# Mutating a minibinder against a DUF3293 domain

The binder covered a helix and its neighboring loops on a DUF3293 domain-containing protein from Motilimonas. This surface mixed positively charged arginines with an exposed tyrosine and small or aliphatic side chains.

Target sequence: MSKLQHSLWLAYQQTYFQWCQSKLHAPRFVIVTAYNPKGIVQPRYANRLAHQRLLRYLRIHRKMFSCLSGMSADGSYTELSVAVACSVREGKYIGWQFKQNAIYWIKDDQLFLESVLMGSGLAHLGLFSARCLAN

Starting binder, 88 residues: MNLDKLSSREIGDLLVDVLVNPRDKNDPEYKKLIKKFIEKFENGEMWEALKKALKEDEDFDFDFDDMSEEEIEKMTEETIKKLRKLLE

This is the structural model for those sequences.
């Protein structure tokens, strides 16, 4: 893991979430974004177009999903994301297709961060509900 | 590749791919594509295509037209800078 990747890995561990739509009611799901592939900052319009591609992918493959935002702890950065009712393995494949460094996955309200493009990496981040901000 | 034959959605998807997955910059077709994107950003045609692409798949609750002319110009300059860097 490069110095930049390690810095991003640490930053990813401080993410908070806010539902944009009705909560996904599944005991296990993955959170994936299409924003800033490989951690390379993109213009806002490009990230929105990438998000649309992710939604089209999920619809074509008939996935059950709901939209939410991921946010930095200090509130300086937000990104549109999707909670997808799928296995961790499938979530990692989606993350890989969209060039994402990592994904989140949730099992029984336990939140995990798992590397996709940064080598091996798994971090347990506590409760997902503790990271969800009120609307 | 001829951008004038692509739908707005295809243009948007291709632009995202170009910005994220740089290809061999010695490929003349890739260079031609990058230069065409720069031309379209400079003459304002690209933003019309991007607006259409965003409206086709976006919820009606968000409207790209809320961006000020100053914000659009700043993004245009940033995008052209990124695209020119791909040609170097």

The target helix ran from about R44 to R59, preceded by a loop containing P37, V41 and P43. All structures and binding effects described here were computed by modeling, not measured. Each variant was compared with its parent, the best design up to that point, and every mutation was in the binder.

## V20I and N21R

The modeled complex suggested that V20I with N21R left binding about unchanged. I20 lay against target P37, as valine had. R21 reached target K99 and hydrogen-bonded to the Q97 backbone, but binder D13 lost its salt bridge to target R53. Gains and losses may have canceled, and the parent was kept.

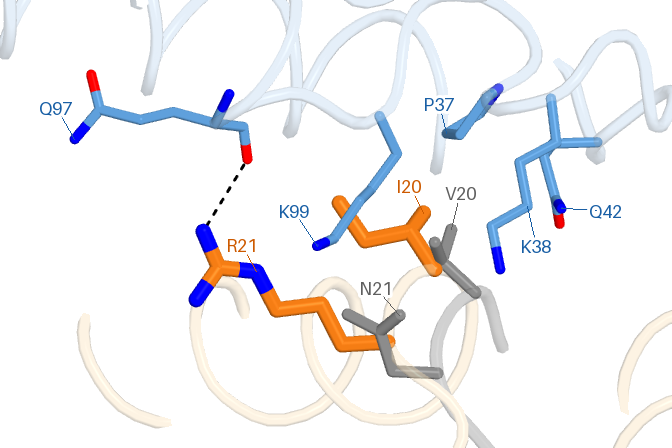
V20I and N21R near target P37, Q97 and K99, with old side chains in gray, new ones in orange and target residues in blue. Dashes in these pictures mark polar contacts in a single prediction; the description keeps to bonds found in a majority of the models.

## L54H and F62L

Given L54H and F62L, the binder was predicted to bind far worse. In the parent, L54 rested on target R48 and L49, and F62 on R48. The variant could not be placed reliably. A more polar histidine and a smaller leucine may have covered this patch poorly.

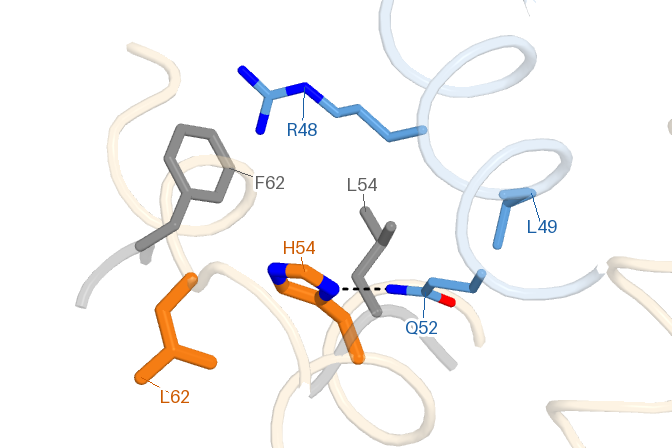
L54H and F62L beside target R48, L49 and Q52.

## F41H and D57P

With F41H and D57P, predicted binding fell sharply, and no dependable complex emerged. Binder F41 had only grazed target Y45, whereas D57 had formed a salt bridge with target R56. Proline removed that charge and may also have constrained the loop.

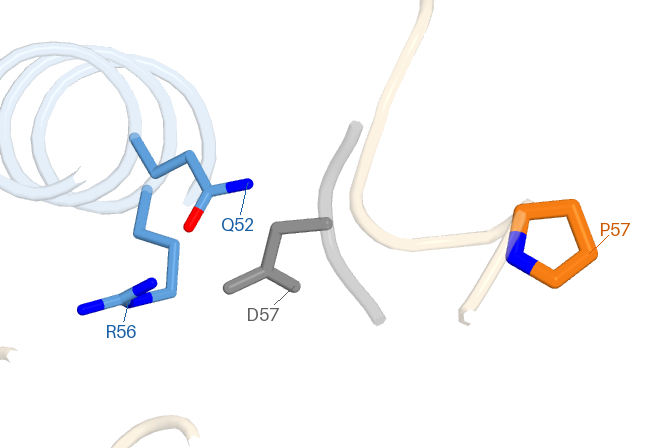
D57P laid onto the parent's pose, near target Q52 and R56.

## D17E and M75E

Modeling suggested that D17E with M75E tightened binding. The longer E17 formed a salt bridge with target R53, which aspartate had hardly reached. E75 preserved methionine's packing on target R44 and Y45, added P43, and hydrogen-bonded to the R44 and Y45 backbone. Carboxylates are good partners for exposed backbone NH groups at the start of a helix. Either mutation could have contributed, and both entered the new parent.

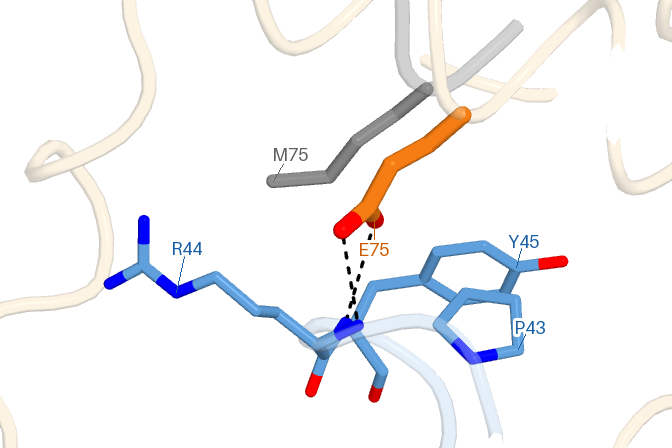
M75E beside target P43, R44 and Y45.

## D13P and E75D

A binder carrying D13P and E75D was expected to bind much more weakly, and its position was uncertain. Proline removed the charge that had paired with target R56 and probably disturbed the first helix. Aspartate shortened the side chain that had reached the target backbone at R44 and Y45.

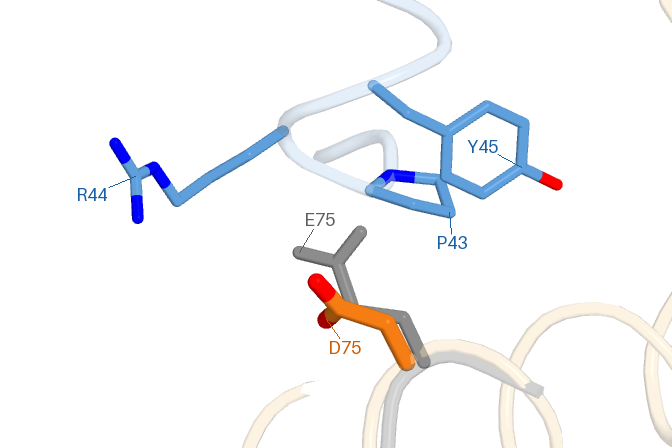
E75D laid onto the parent's pose, beside target P43, R44 and Y45.

## L54Y and D66W

For L54Y with D66W, predicted binding went down. Y54 still touched target R48 but lost leucine's packing on L49 and the backbone hydrogen bond to Q52. W66 merely brushed target R44 and Y45, while binder E75 lost its hydrogen bonds there. The larger rings apparently unsettled existing contacts.

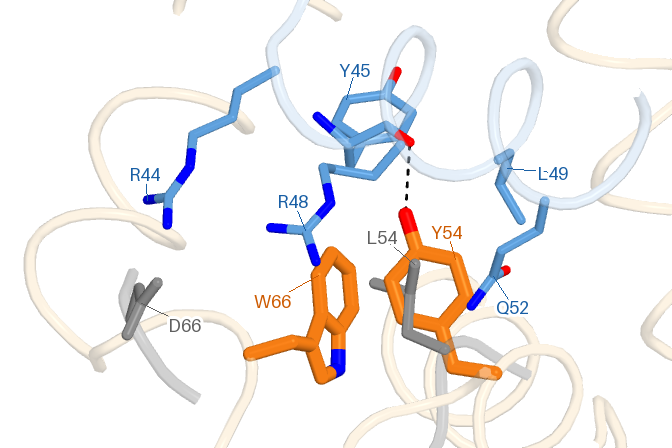
L54Y and D66W with target R44, Y45, R48, L49 and Q52.

## L54Q and T79Y

The model suggested that L54Q with T79Y greatly loosened binding, and it offered no trustworthy pose. Glutamine put a polar group where leucine had met target R48 and L49. Binder T79 had packed against and hydrogen-bonded to target Y45, a close fit that tyrosine may have been too large to reproduce.

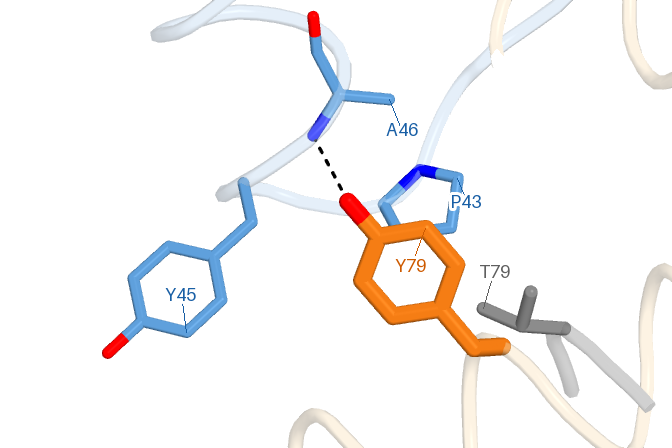
T79Y near target P43, Y45 and A46.

## E71D and E75W

Given E71D and E75W, the binder appeared likely to bind far worse, with no settled placement. The shorter D71 may have struggled to keep glutamate's salt bridge to target R44. Tryptophan replaced the carboxylate that had bonded to the target backbone with a bulky ring.

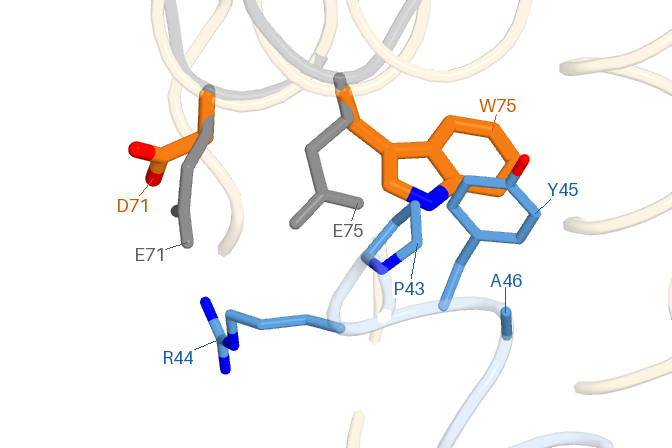
E75W and E71D laid onto the parent's pose, near target P43, R44, Y45 and A46.

## E17I and A53L

With E17I and A53L, computed binding dropped steeply, and the pose was unreliable. Isoleucine could not continue the salt bridge to target R53. Binder A53 had sat just within reach of target L49 and Q52, where there may have been too little room for leucine.

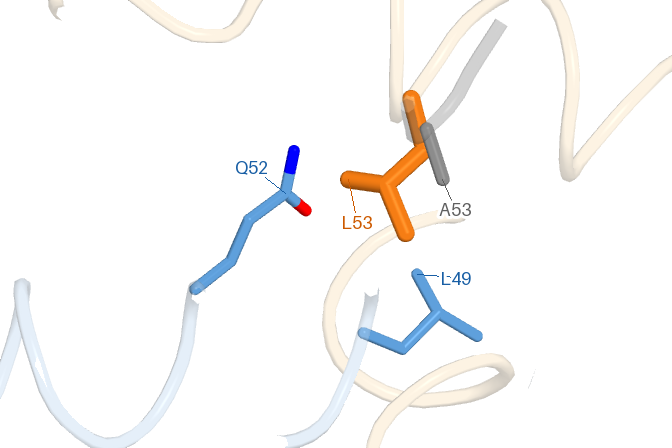
A53L facing target L49 and Q52.

## G12L and E71K

Modeling indicated that G12L with E71K weakened binding severely, leaving no convincing complex. Binder G12 had lain close to target L49, so a side chain there risked crowding. E71K turned an attraction to target R44 into a likely repulsion.

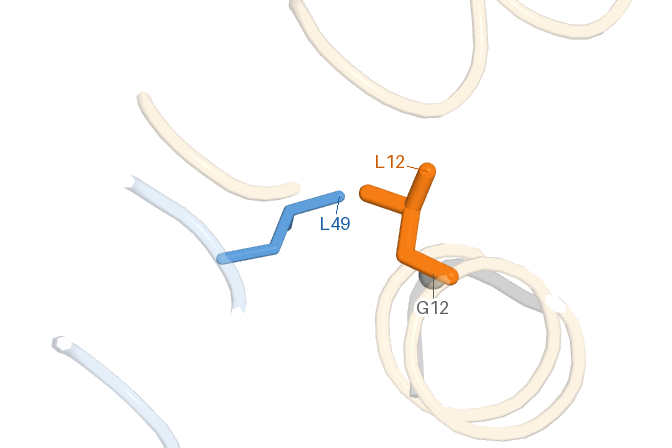
G12L laid onto the parent's pose, next to target L49.

## V16F and D63P

A binder with V16F and D63P was predicted to bind far worse. Valine had packed on target A46 and L49, whereas phenylalanine lay against A50 and R53. Binder position 63 made no lasting target contact before or after. The contacts alone did not explain so large a loss, although proline could have altered the loop.

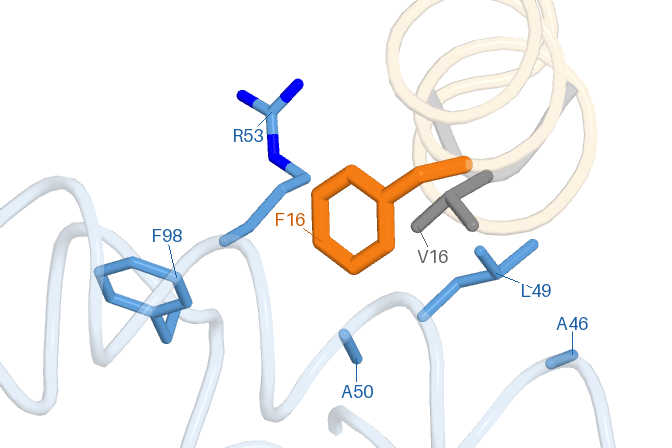
V16F among target A46, L49, A50 and R53.

## E75L and K82H

For E75L with K82H, predicted binding declined greatly. L75 lost glutamate's packing and hydrogen bonds along target P43 to Y45, and the salt bridge from binder E71 to target R44 also disappeared. H82, like lysine, only skimmed the target loop. The contact changes thus pointed toward position 75.

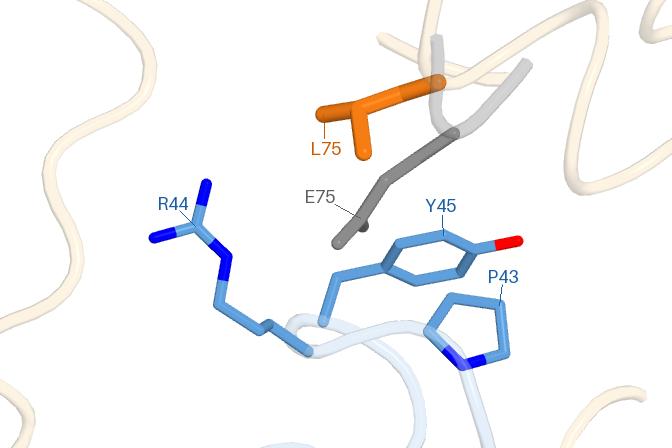
E75L near target P43, R44 and Y45.

## F60D and E75D

The modeled complex suggested that F60D with E75D made binding much weaker. Yet D75 retained the packing and backbone hydrogen bonds at target R44 and Y45. F60 had only grazed target R59, and D60 made no persistent contact. These small differences left the loss unexplained.

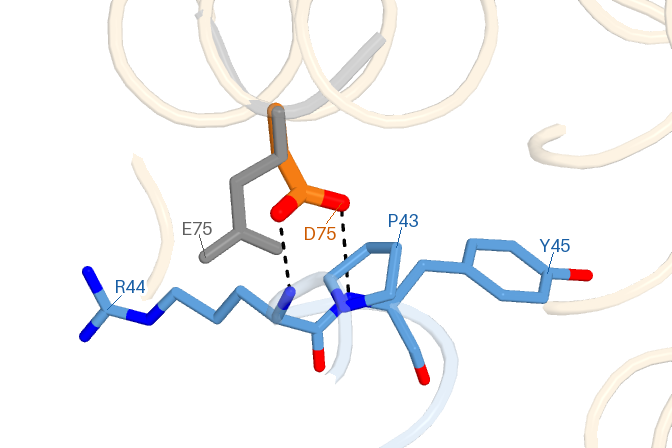
E75D beside target P43, R44 and Y45, with the parent laid onto the new pose.

## D57K and F60S

Given D57K and F60S, the binder was expected to bind less well. K57 gave up aspartate's packing on target Q52 and its salt bridge to R56, plausibly because lysine and arginine repel. S60 made only glancing contacts. Binder E56 and E58 found new contacts with the target helix, apparently too little to compensate.

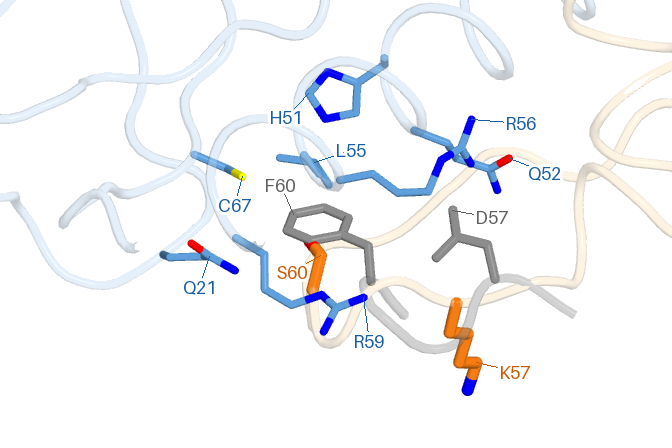
F60S and D57K near target Q52, L55, R56 and R59.

## R9L and D57E

With R9L and D57E, predicted binding decreased. Leucine removed a positive charge close to target R56, but the binder shifted. Both new residues touched target L49, and E57 paired with R53 instead of R56. Binder D13 also lost its bridge to R56, and L15 left target Y45. Relieving a repulsion did not guarantee a better fit.

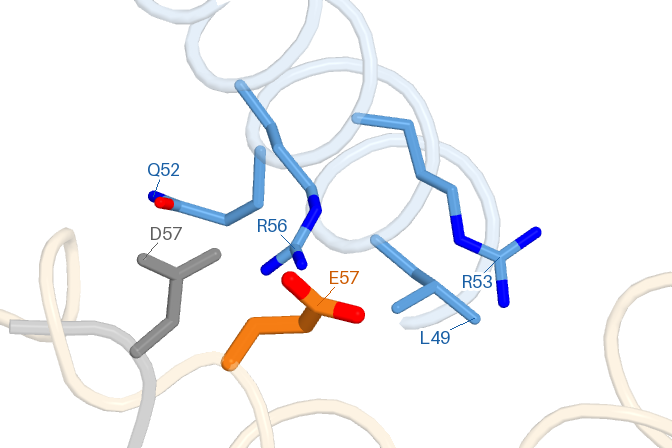
D57E with target L49, Q52, R53 and R56.

## L15M and K82L

Modeling suggested that L15M with K82L made little difference to binding. M15 loosened leucine's contact with target Y45, while L82 settled against target P43, which lysine had scarcely touched. One nonpolar contact seemed to replace another, and the parent was retained.

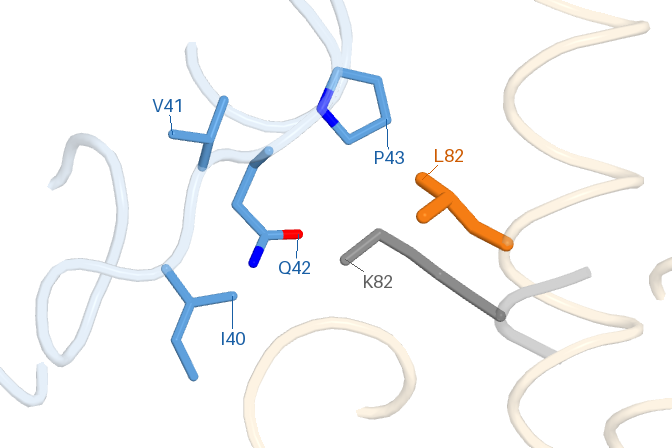
K82L beside target V41, Q42 and P43.

## V16Y and I72R

A binder given V16Y and I72R was predicted to bind better. Y16 exchanged valine's contacts with target A46 and L49 for A50 and R53, while position 72 had no stable target contact in either form. Phenylalanine had made the same exchange in a much poorer variant, so this packing alone could not explain the gain. The hydroxyl or the accompanying mutations may have mattered. Both mutations were carried forward.

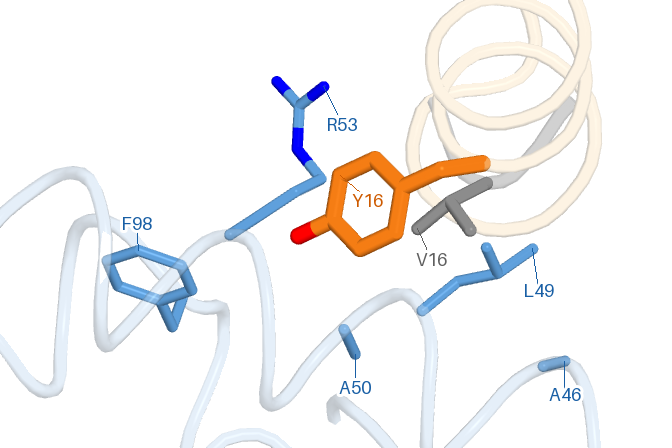
V16Y among target A46, L49, A50 and R53.

## M67E and E75D

For M67E with E75D, computed binding fell substantially. E67 gained a salt bridge to target R44, which methionine had only brushed, but the binder moved. D75 kept its hydrogen bond to the R44 backbone while losing hold of target Y45, as did binder L15 and F41. The new charge pair apparently could not offset the disruption around Y45.

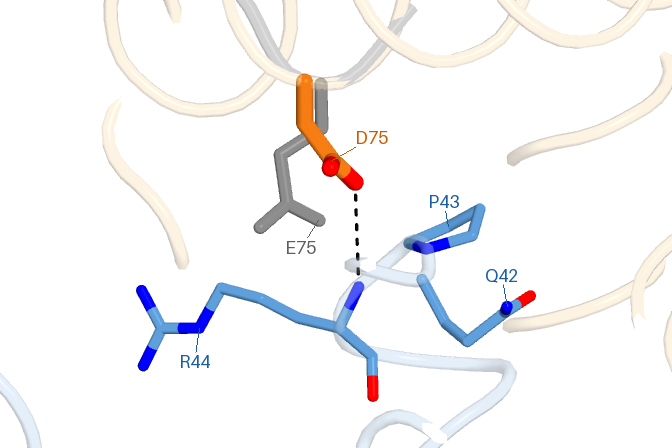
E75D near target Q42, P43 and R44, with the parent laid onto the new pose.

## Y16L and M67Y

The modeled complex suggested that Y16L with M67Y strengthened binding. L16 spanned target A46, L49, A50 and R53, combining the contacts of valine and tyrosine. Y67 packed on target R44 and Y45 and hydrogen-bonded to the Y45 backbone. Binder F60 also settled onto target H51 and L80. Broader packing probably outweighed the loss of salt bridges from binder E17 to target R53 and from D57 to R56. Both mutations were kept.

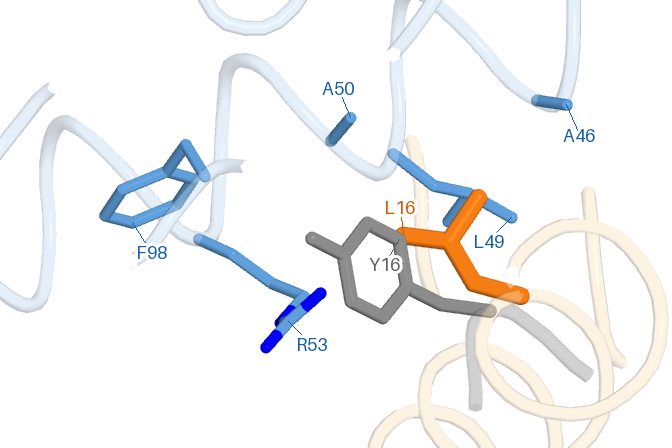
Y16L among target A46, L49, A50 and R53.

## The resulting design and what the target favored

This last variant was the best overall, with a confidently modeled interface and predicted binding far better than at the start. It carried V16L, D17E, M67Y, I72R and M75E.

Final binder: MNLDKLSSREIGDLLLEVLVNPRDKNDPEYKKLIKKFIEKFENGEMWEALKKALKEDEDFDFDFDDYSEEEREKETEETIKKLRKLLE

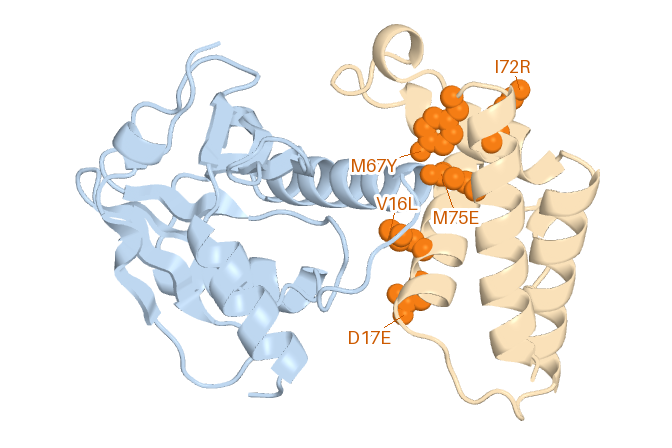
The final complex, with the target in pale blue, the binder in pale orange and side chains that differ from the start as orange spheres.

Because mutations came in pairs, preferences at single positions remained inferences. The predictions favored enclosing target Y45 with binder L15, W47, L50 and Y67, with T79 supplying a hydrogen bond and glutamate at 75 engaging the backbone at the start of the target helix. Further along that helix, they favored leucine at binder positions 16 and 54 around target L49, and phenylalanine at 60 against target R48, H51, Q52 and L80. Acidic side chains suited the arginines: binder E71 paired with target R44, D13 with R53 and R56, and D57 and D59 with R59.

The predictions disfavored variants that replaced binder L54 with polar or aromatic residues, or E75 with aspartate, leucine or tryptophan. They also argued for caution with prolines, with added bulk at binder positions 12, 53 and 79, and with lysines facing the target's arginines.